The target is small ribosomal subunit protein bS6 from Fibrobacter sp.

Target sequence: MKRPYESMVVFDGTLPDDVLQKEQQMVEDLLKQSASFEKTDVWGKRQLAYTIKKKKTGYYCLFLYEGEGDTVIALDKYIKLNDRVLRHLTVQRNVKNDIARAAAAARREKSPESDLPIQIDDENE

Starting nanobody, numbered sequentially like the target: QVQLVESGGGLVQAGGSLRLSCAASGSIFIINIMGWYRQAPGKERELVAAILIALGTTYYADSVKGRFTISRDNAKNTVYLQMNSLKPEDTAVYYCAALLWFGTEWYWGQGTQVTVSS

All structures and binding outcomes here are predicted by a model, not measured in an assay.

If the binder were built with I28→T + I30→L, would it bind better than the starting design, its parent?

Prediction: Probably not; it would fall far short. In the parent's CDR1, I28 rests against target Q47 and L48, and I30 against M8, W43, R46 and Y60. The candidate cannot be placed reliably. Threonine offers less nonpolar surface and leucine branches differently, so either could spoil the fit.

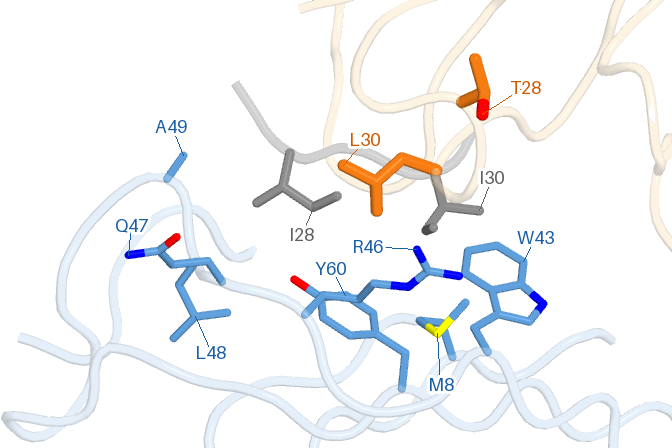
I28→T + I30→L near target M8, W43, Q47 and L48, with old side chains gray, new ones orange and target residues blue. Here and below, any dashes link polar atoms that lie close in one sampled model; a bond that most other predictions lack is treated as absent in the text.

Briefly, what does I33→V + T57→L do to binding?

Prediction: Impairs it severely. I33 in CDR1 lies against target D98, while T57 in CDR2 only grazes V95, both on the target's helix. Shortening one and enlarging the other leaves no dependable binding position, and these modest contacts do not explain why.

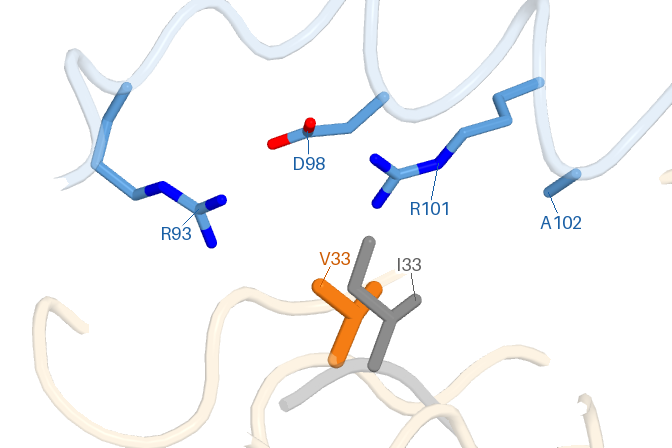
I33→V near target R93, D98, R101 and A102.

How does F102→L + Y107→F rate as a change to binding?

Prediction: Very harmful, most likely. In CDR3, F102 covers target strand residues M8, V10, R87, H88 and L89, whereas Y107 just brushes L116 and I118. The modelled complex becomes uncertain. Losing the broad ring at 102 is a plausible cause, though the pair cannot be separated.

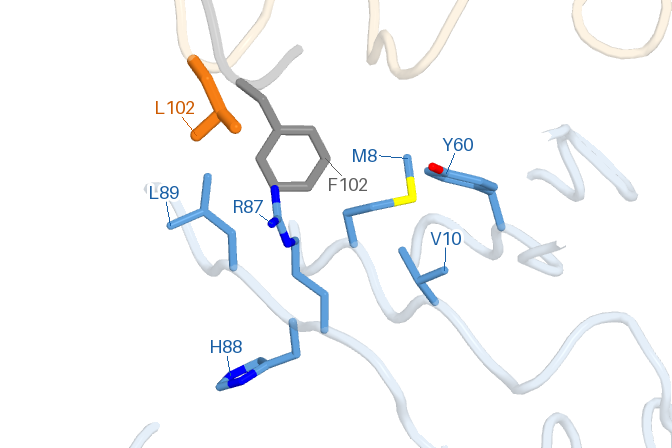
F102→L near target M8, V10, R87, H88 and L89.

Would L55→K + E105→P beat the parent at binding?

Prediction: Probably not, by a wide margin. L55 in CDR2 touches target L64 and R93; E105 in CDR3 has no lasting partner. No reliable arrangement emerges. Lysine would bring positive charge near the target's arginine, and proline could constrain CDR3.

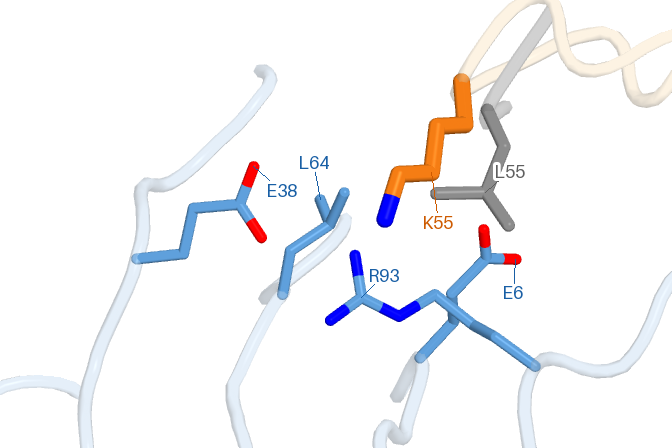
L55→K near target E6, L64 and R93.

What is the effect of W101→L + E105→Y on binding?

Prediction: It weakens greatly. W101 in CDR3 spreads across target E6, M8, L62, L89 and V91, while E105 makes no steady contact. The candidate finds no convincing placement. Leucine probably covers too little of this largely hydrophobic patch, although the tyrosine may contribute.

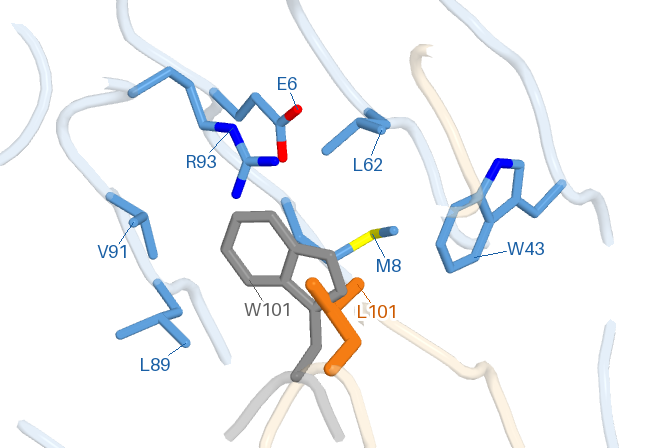
W101→L near target E6, M8, L62, L89 and V91.

How should L52→I + E105→D be rated for binding?

Prediction: Beneficial, most likely, and this candidate becomes the parent. In CDR2, I52 keeps leucine's contacts with target V95 and D98 and adds R93, although binder L55 loses target L64. Residue 105 still has no steady partner. Isoleucine's branching may suit this spot, but neither substitution is tested alone.

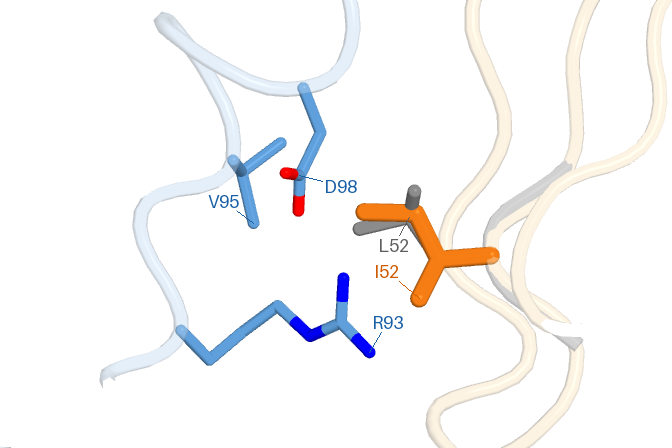
L52→I near target R93, V95 and D98.

Would a binder carrying I28→V + I30→T outperform the parent?

Prediction: Probably not; it would trail badly. The parent's isoleucines meet target Q47 and L48, and M8, W43, R46 and Y60, respectively. Both replacements are smaller, and the candidate has no trustworthy placement. Threonine's hydroxyl may also be a poor match for the methionine and aromatic rings.

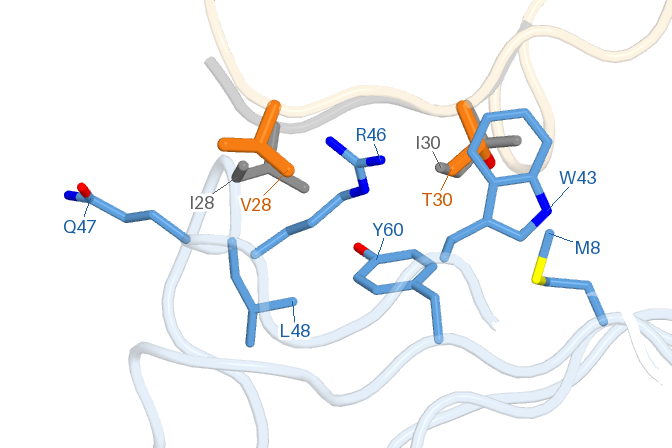
I28→V + I30→T near target M8, W43, Q47, L48 and Y60.

In short, how does A54→D + W101→N affect binding?

Prediction: Impairs it severely. A54 in CDR2 sits lightly by target E6, K39, D41, L62 and L64, and W101 covers the hydrophobic strand patch. The complex cannot be modelled with confidence. Aspartate may be repelled by the target's acids, while asparagine gives up tryptophan's large ring surface.

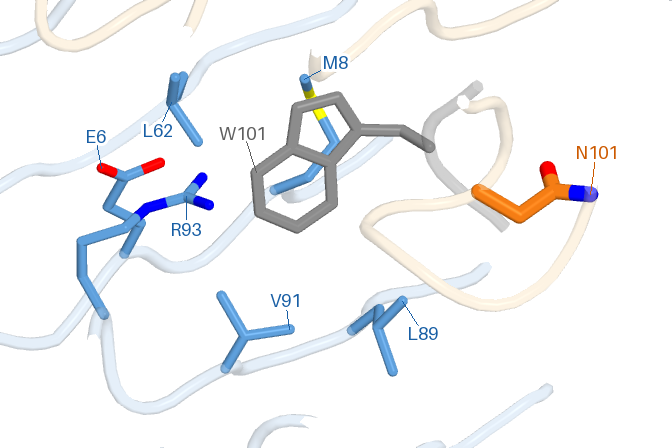
W101→N, laid onto the parent's pose, near target M8, L62, L89 and V91.

How does I30→F + Y59→F rate for binding?

Prediction: Very harmful, most likely. I30 fits among target M8, W43, R46 and Y60, and Y59 in CDR2 leans on I99. The candidate's position is unresolved. Residue 59 loses only a hydroxyl, so the bulkier ring at 30 is the more natural suspect.

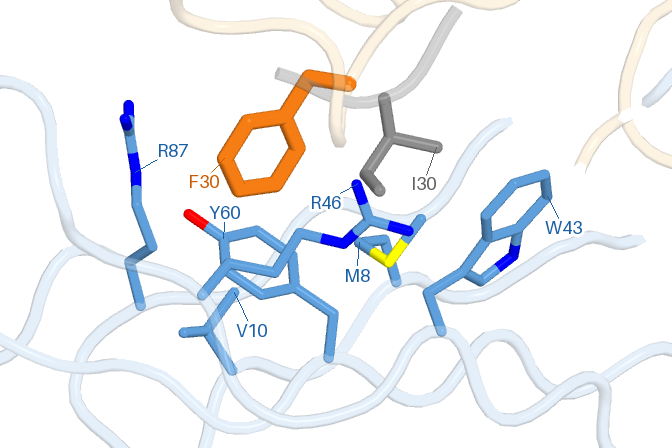
I30→F, laid onto the parent's pose, near target M8, W43, R46 and Y60.

If I28→W + I52→D were built, would it bind better than the parent?

Prediction: Probably not; it would be far weaker. I28 normally meets target Q47 and L48, and I52 meets R93, V95 and D98. No credible placement remains. Tryptophan may crowd its site, and aspartate puts negative charge beside the target's valine and aspartate.

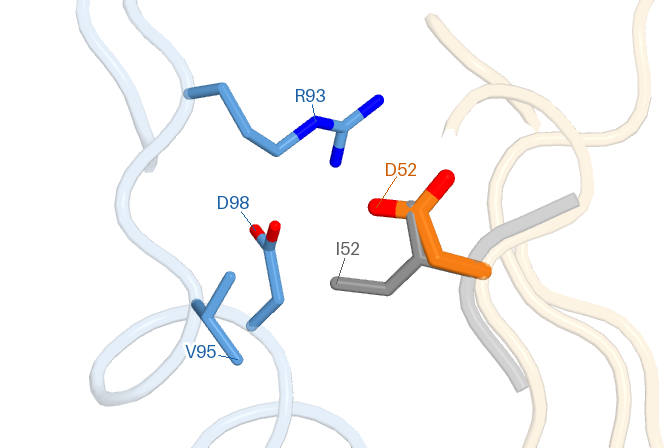
I52→D, laid onto the parent's pose, near target R93, V95 and D98.

What does L55→Y + Y59→F do to binding?

Prediction: Impairs it greatly. Yet Y55 adds target E6 and L64 to leucine's contact with R93, binder A54 gains target L64, and F59 keeps target I99. The contacts do not explain the loss: touching more of the target need not improve a design.

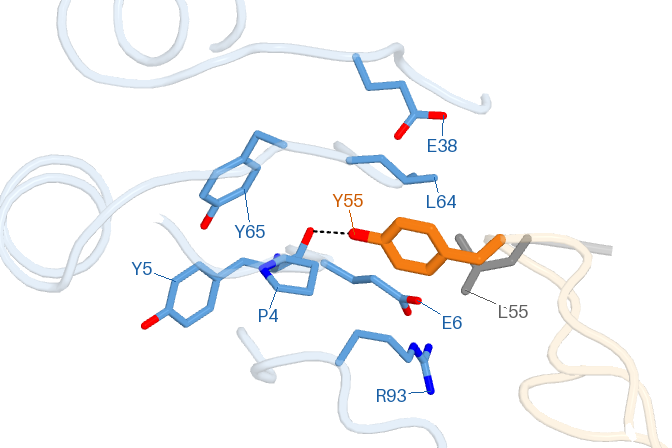
L55→Y near target E6, L64 and R93.

How would F29→L + I52→T rate as a modification?

Prediction: Harmful to binding, most likely. In CDR1, L29 forms a backbone hydrogen bond with target R46, which F29 only skimmed. But T52 keeps only target R93, losing V95 and D98, and the binder shifts. Despite gains elsewhere, binder I30, L47 and L55 lose target M8, A103 and R93, respectively. Threonine may offer too little nonpolar surface to hold the helix.

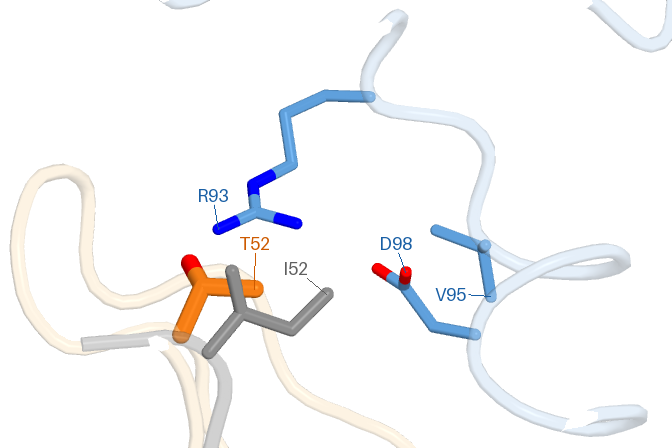
I52→T near target R93, V95 and D98.

Would N32→R + W106→F bind better than the parent?

Prediction: Most likely, yes, and both substitutions carry forward. In CDR1, residue 32 trades a hydrogen bond to target R93 for a salt bridge with D98, despite nearing the positive R101. In CDR3, F106 keeps target A102 and A105 and adds R101. Binder L55 regains target L64, while I52 loses R93. The charge pairing, the smaller ring or both may help.

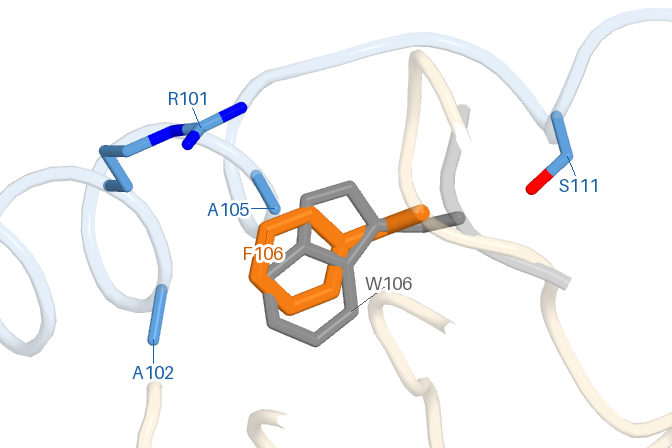
W106→F near target R101, A102 and A105.

Briefly, what does I52→M + L55→H mean for binding?

Prediction: A large loss. M52 keeps target V95 but exchanges D98 for R93, while H55 retains L64 and R93. The binder shifts and makes some new contacts, but its framework Y37 and L47 lose their packing against target A102, and Y37 also against A106. These CDR2 changes may thus disturb the framework's seat on the helix.

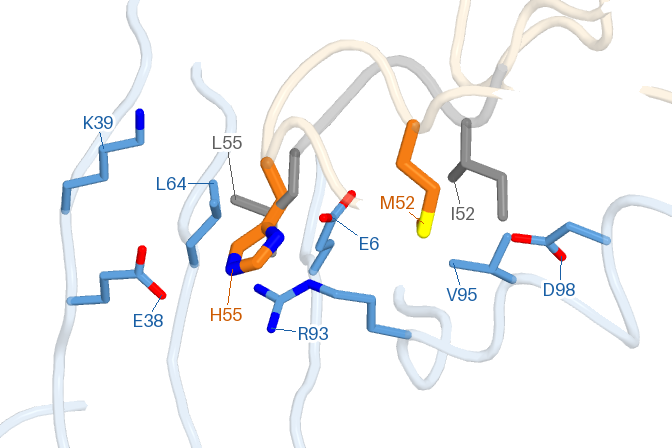
I52→M + L55→H near target L64, R93, V95 and D98.

How does I28→T + Y59→F rate for binding?

Prediction: Neutral, most likely, so the parent stays. T28 keeps target Q47 but loses A49, which I28 touches in this parent; F59 still meets target I99. This tolerance suggests that their earlier companions, I30→L, I30→F and L55→Y, drove those losses, though the parents differ.

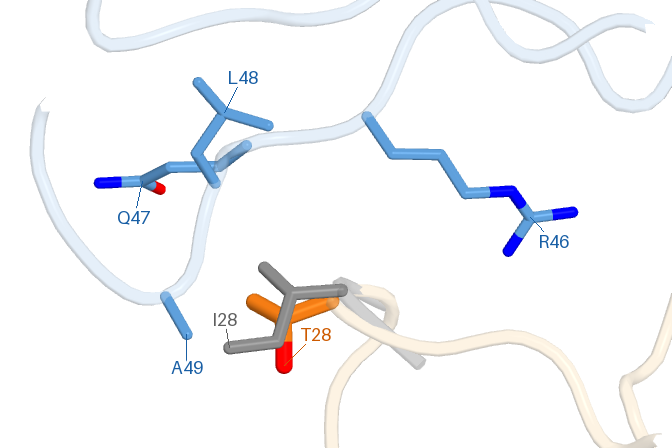
I28→T near target Q47, L48 and A49.

Would a candidate with S27→T + Y107→G beat the parent at binding?

Prediction: Probably not; they would be about even, and the parent stays. Residue 27 in CDR1 bonds to target R46 through the backbone, which threonine preserves. Residue 107 has no steady contact before or after, so its ring seems dispensable.

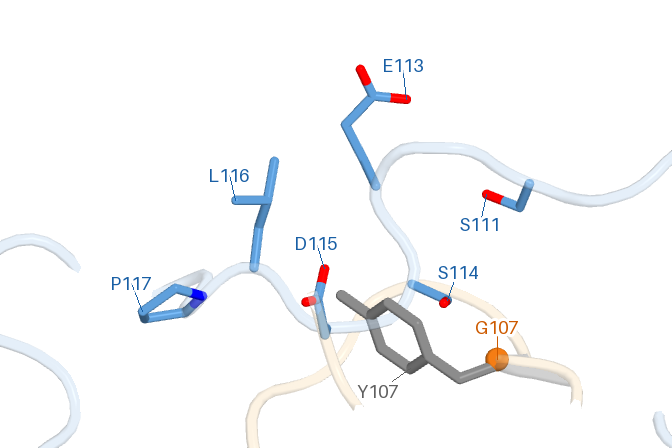
Y107→G near target S111, D115, L116 and P117.

How does I30→F + G103→M affect binding?

Prediction: Impairs it. F30 keeps target W43, R46 and Y60 but loses M8. In CDR3, M103 reaches target I118, where glycine had no steady contact, yet the pair still loses. Every candidate altering I30 has fallen behind, suggesting that isoleucine's shape matters as well as its hydrophobicity.

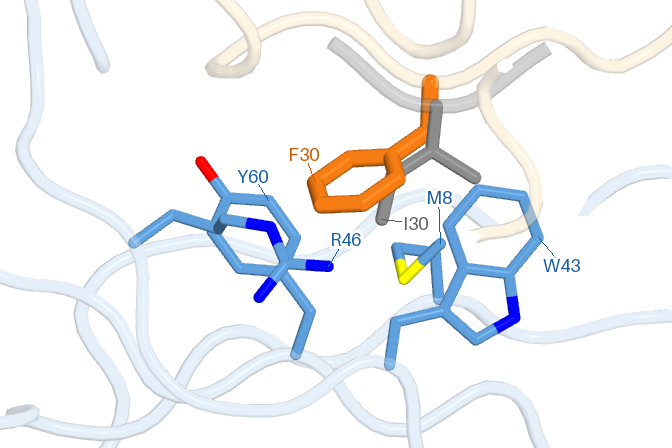
I30→F near target M8, W43, R46 and Y60.

How does A54→S + L55→I rate as a change to binding?

Prediction: Beneficial, most likely, and both are kept. Where alanine made only glancing contacts, S54 forms a hydrogen bond with target E6. I55 keeps target R93 but loses L64. A small, uncharged hydroxyl plausibly suits the glutamate, though the gain belongs to the pair.

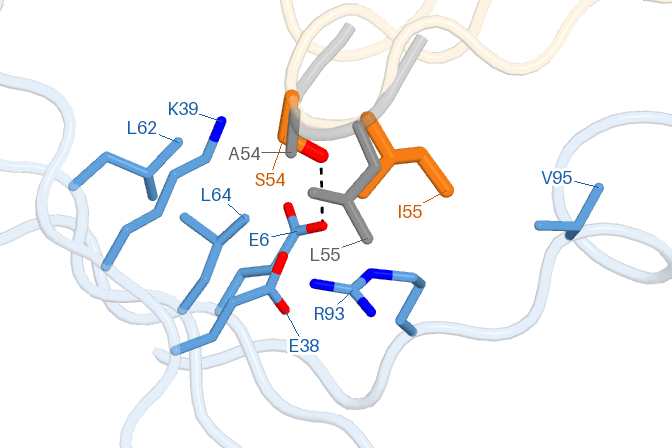
A54→S + L55→I near target E6, L64 and R93.

This last candidate is the best overall, predicted to bind far better than the start, with a confidently modelled interface. It carries N32→R + L52→I + A54→S + L55→I + E105→D + W106→F.

Final sequence: QVQLVESGGGLVQAGGSLRLSCAASGSIFIIRIMGWYRQAPGKERELVAAIIISIGTTYYADSVKGRFTISRDNAKNTVYLQMNSLKPEDTAVYYCAALLWFGTDFYWGQGTQVTVSS

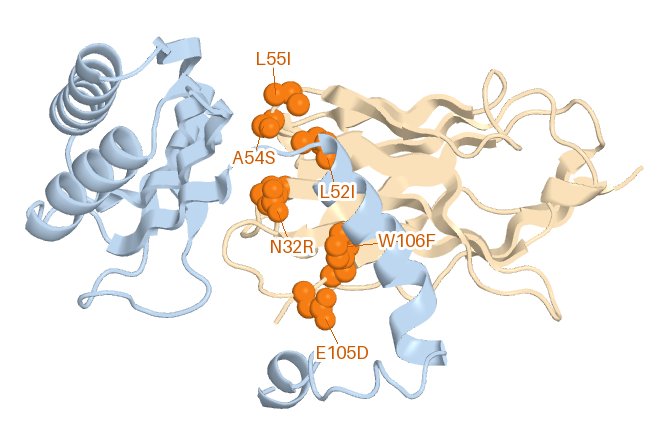
The whole final complex, with the target pale blue, the binder pale orange and side chains that differ from the start as orange spheres.

Against the target's strands, the predictions favor large aromatics at binder W101 and F102, covering the patch around target M8, V10, L62 and L89, and isoleucine at binder 30 beside target W43 and Y60. Along the helix, they favor binder I52 against target D98, with binder Y37, L47, F106 and W108 over target A102 through A106.

The favored polar partners are binder R32 for target D98 and binder S54 for target E6; binder D105 also pairs with target R108 in the final model. Binder 55 fares best with a branched aliphatic side chain beside target R93, while positions 27, 28, 59 and 107 tolerate the swaps in the neutral candidates.

The predictions argue against shrinking binder W101 or F102, replacing I30, putting polar residues or methionine at 52, adding negative charge at 54, or placing rings or lysine at 55. Because substitutions always come in pairs, each preference is an inference.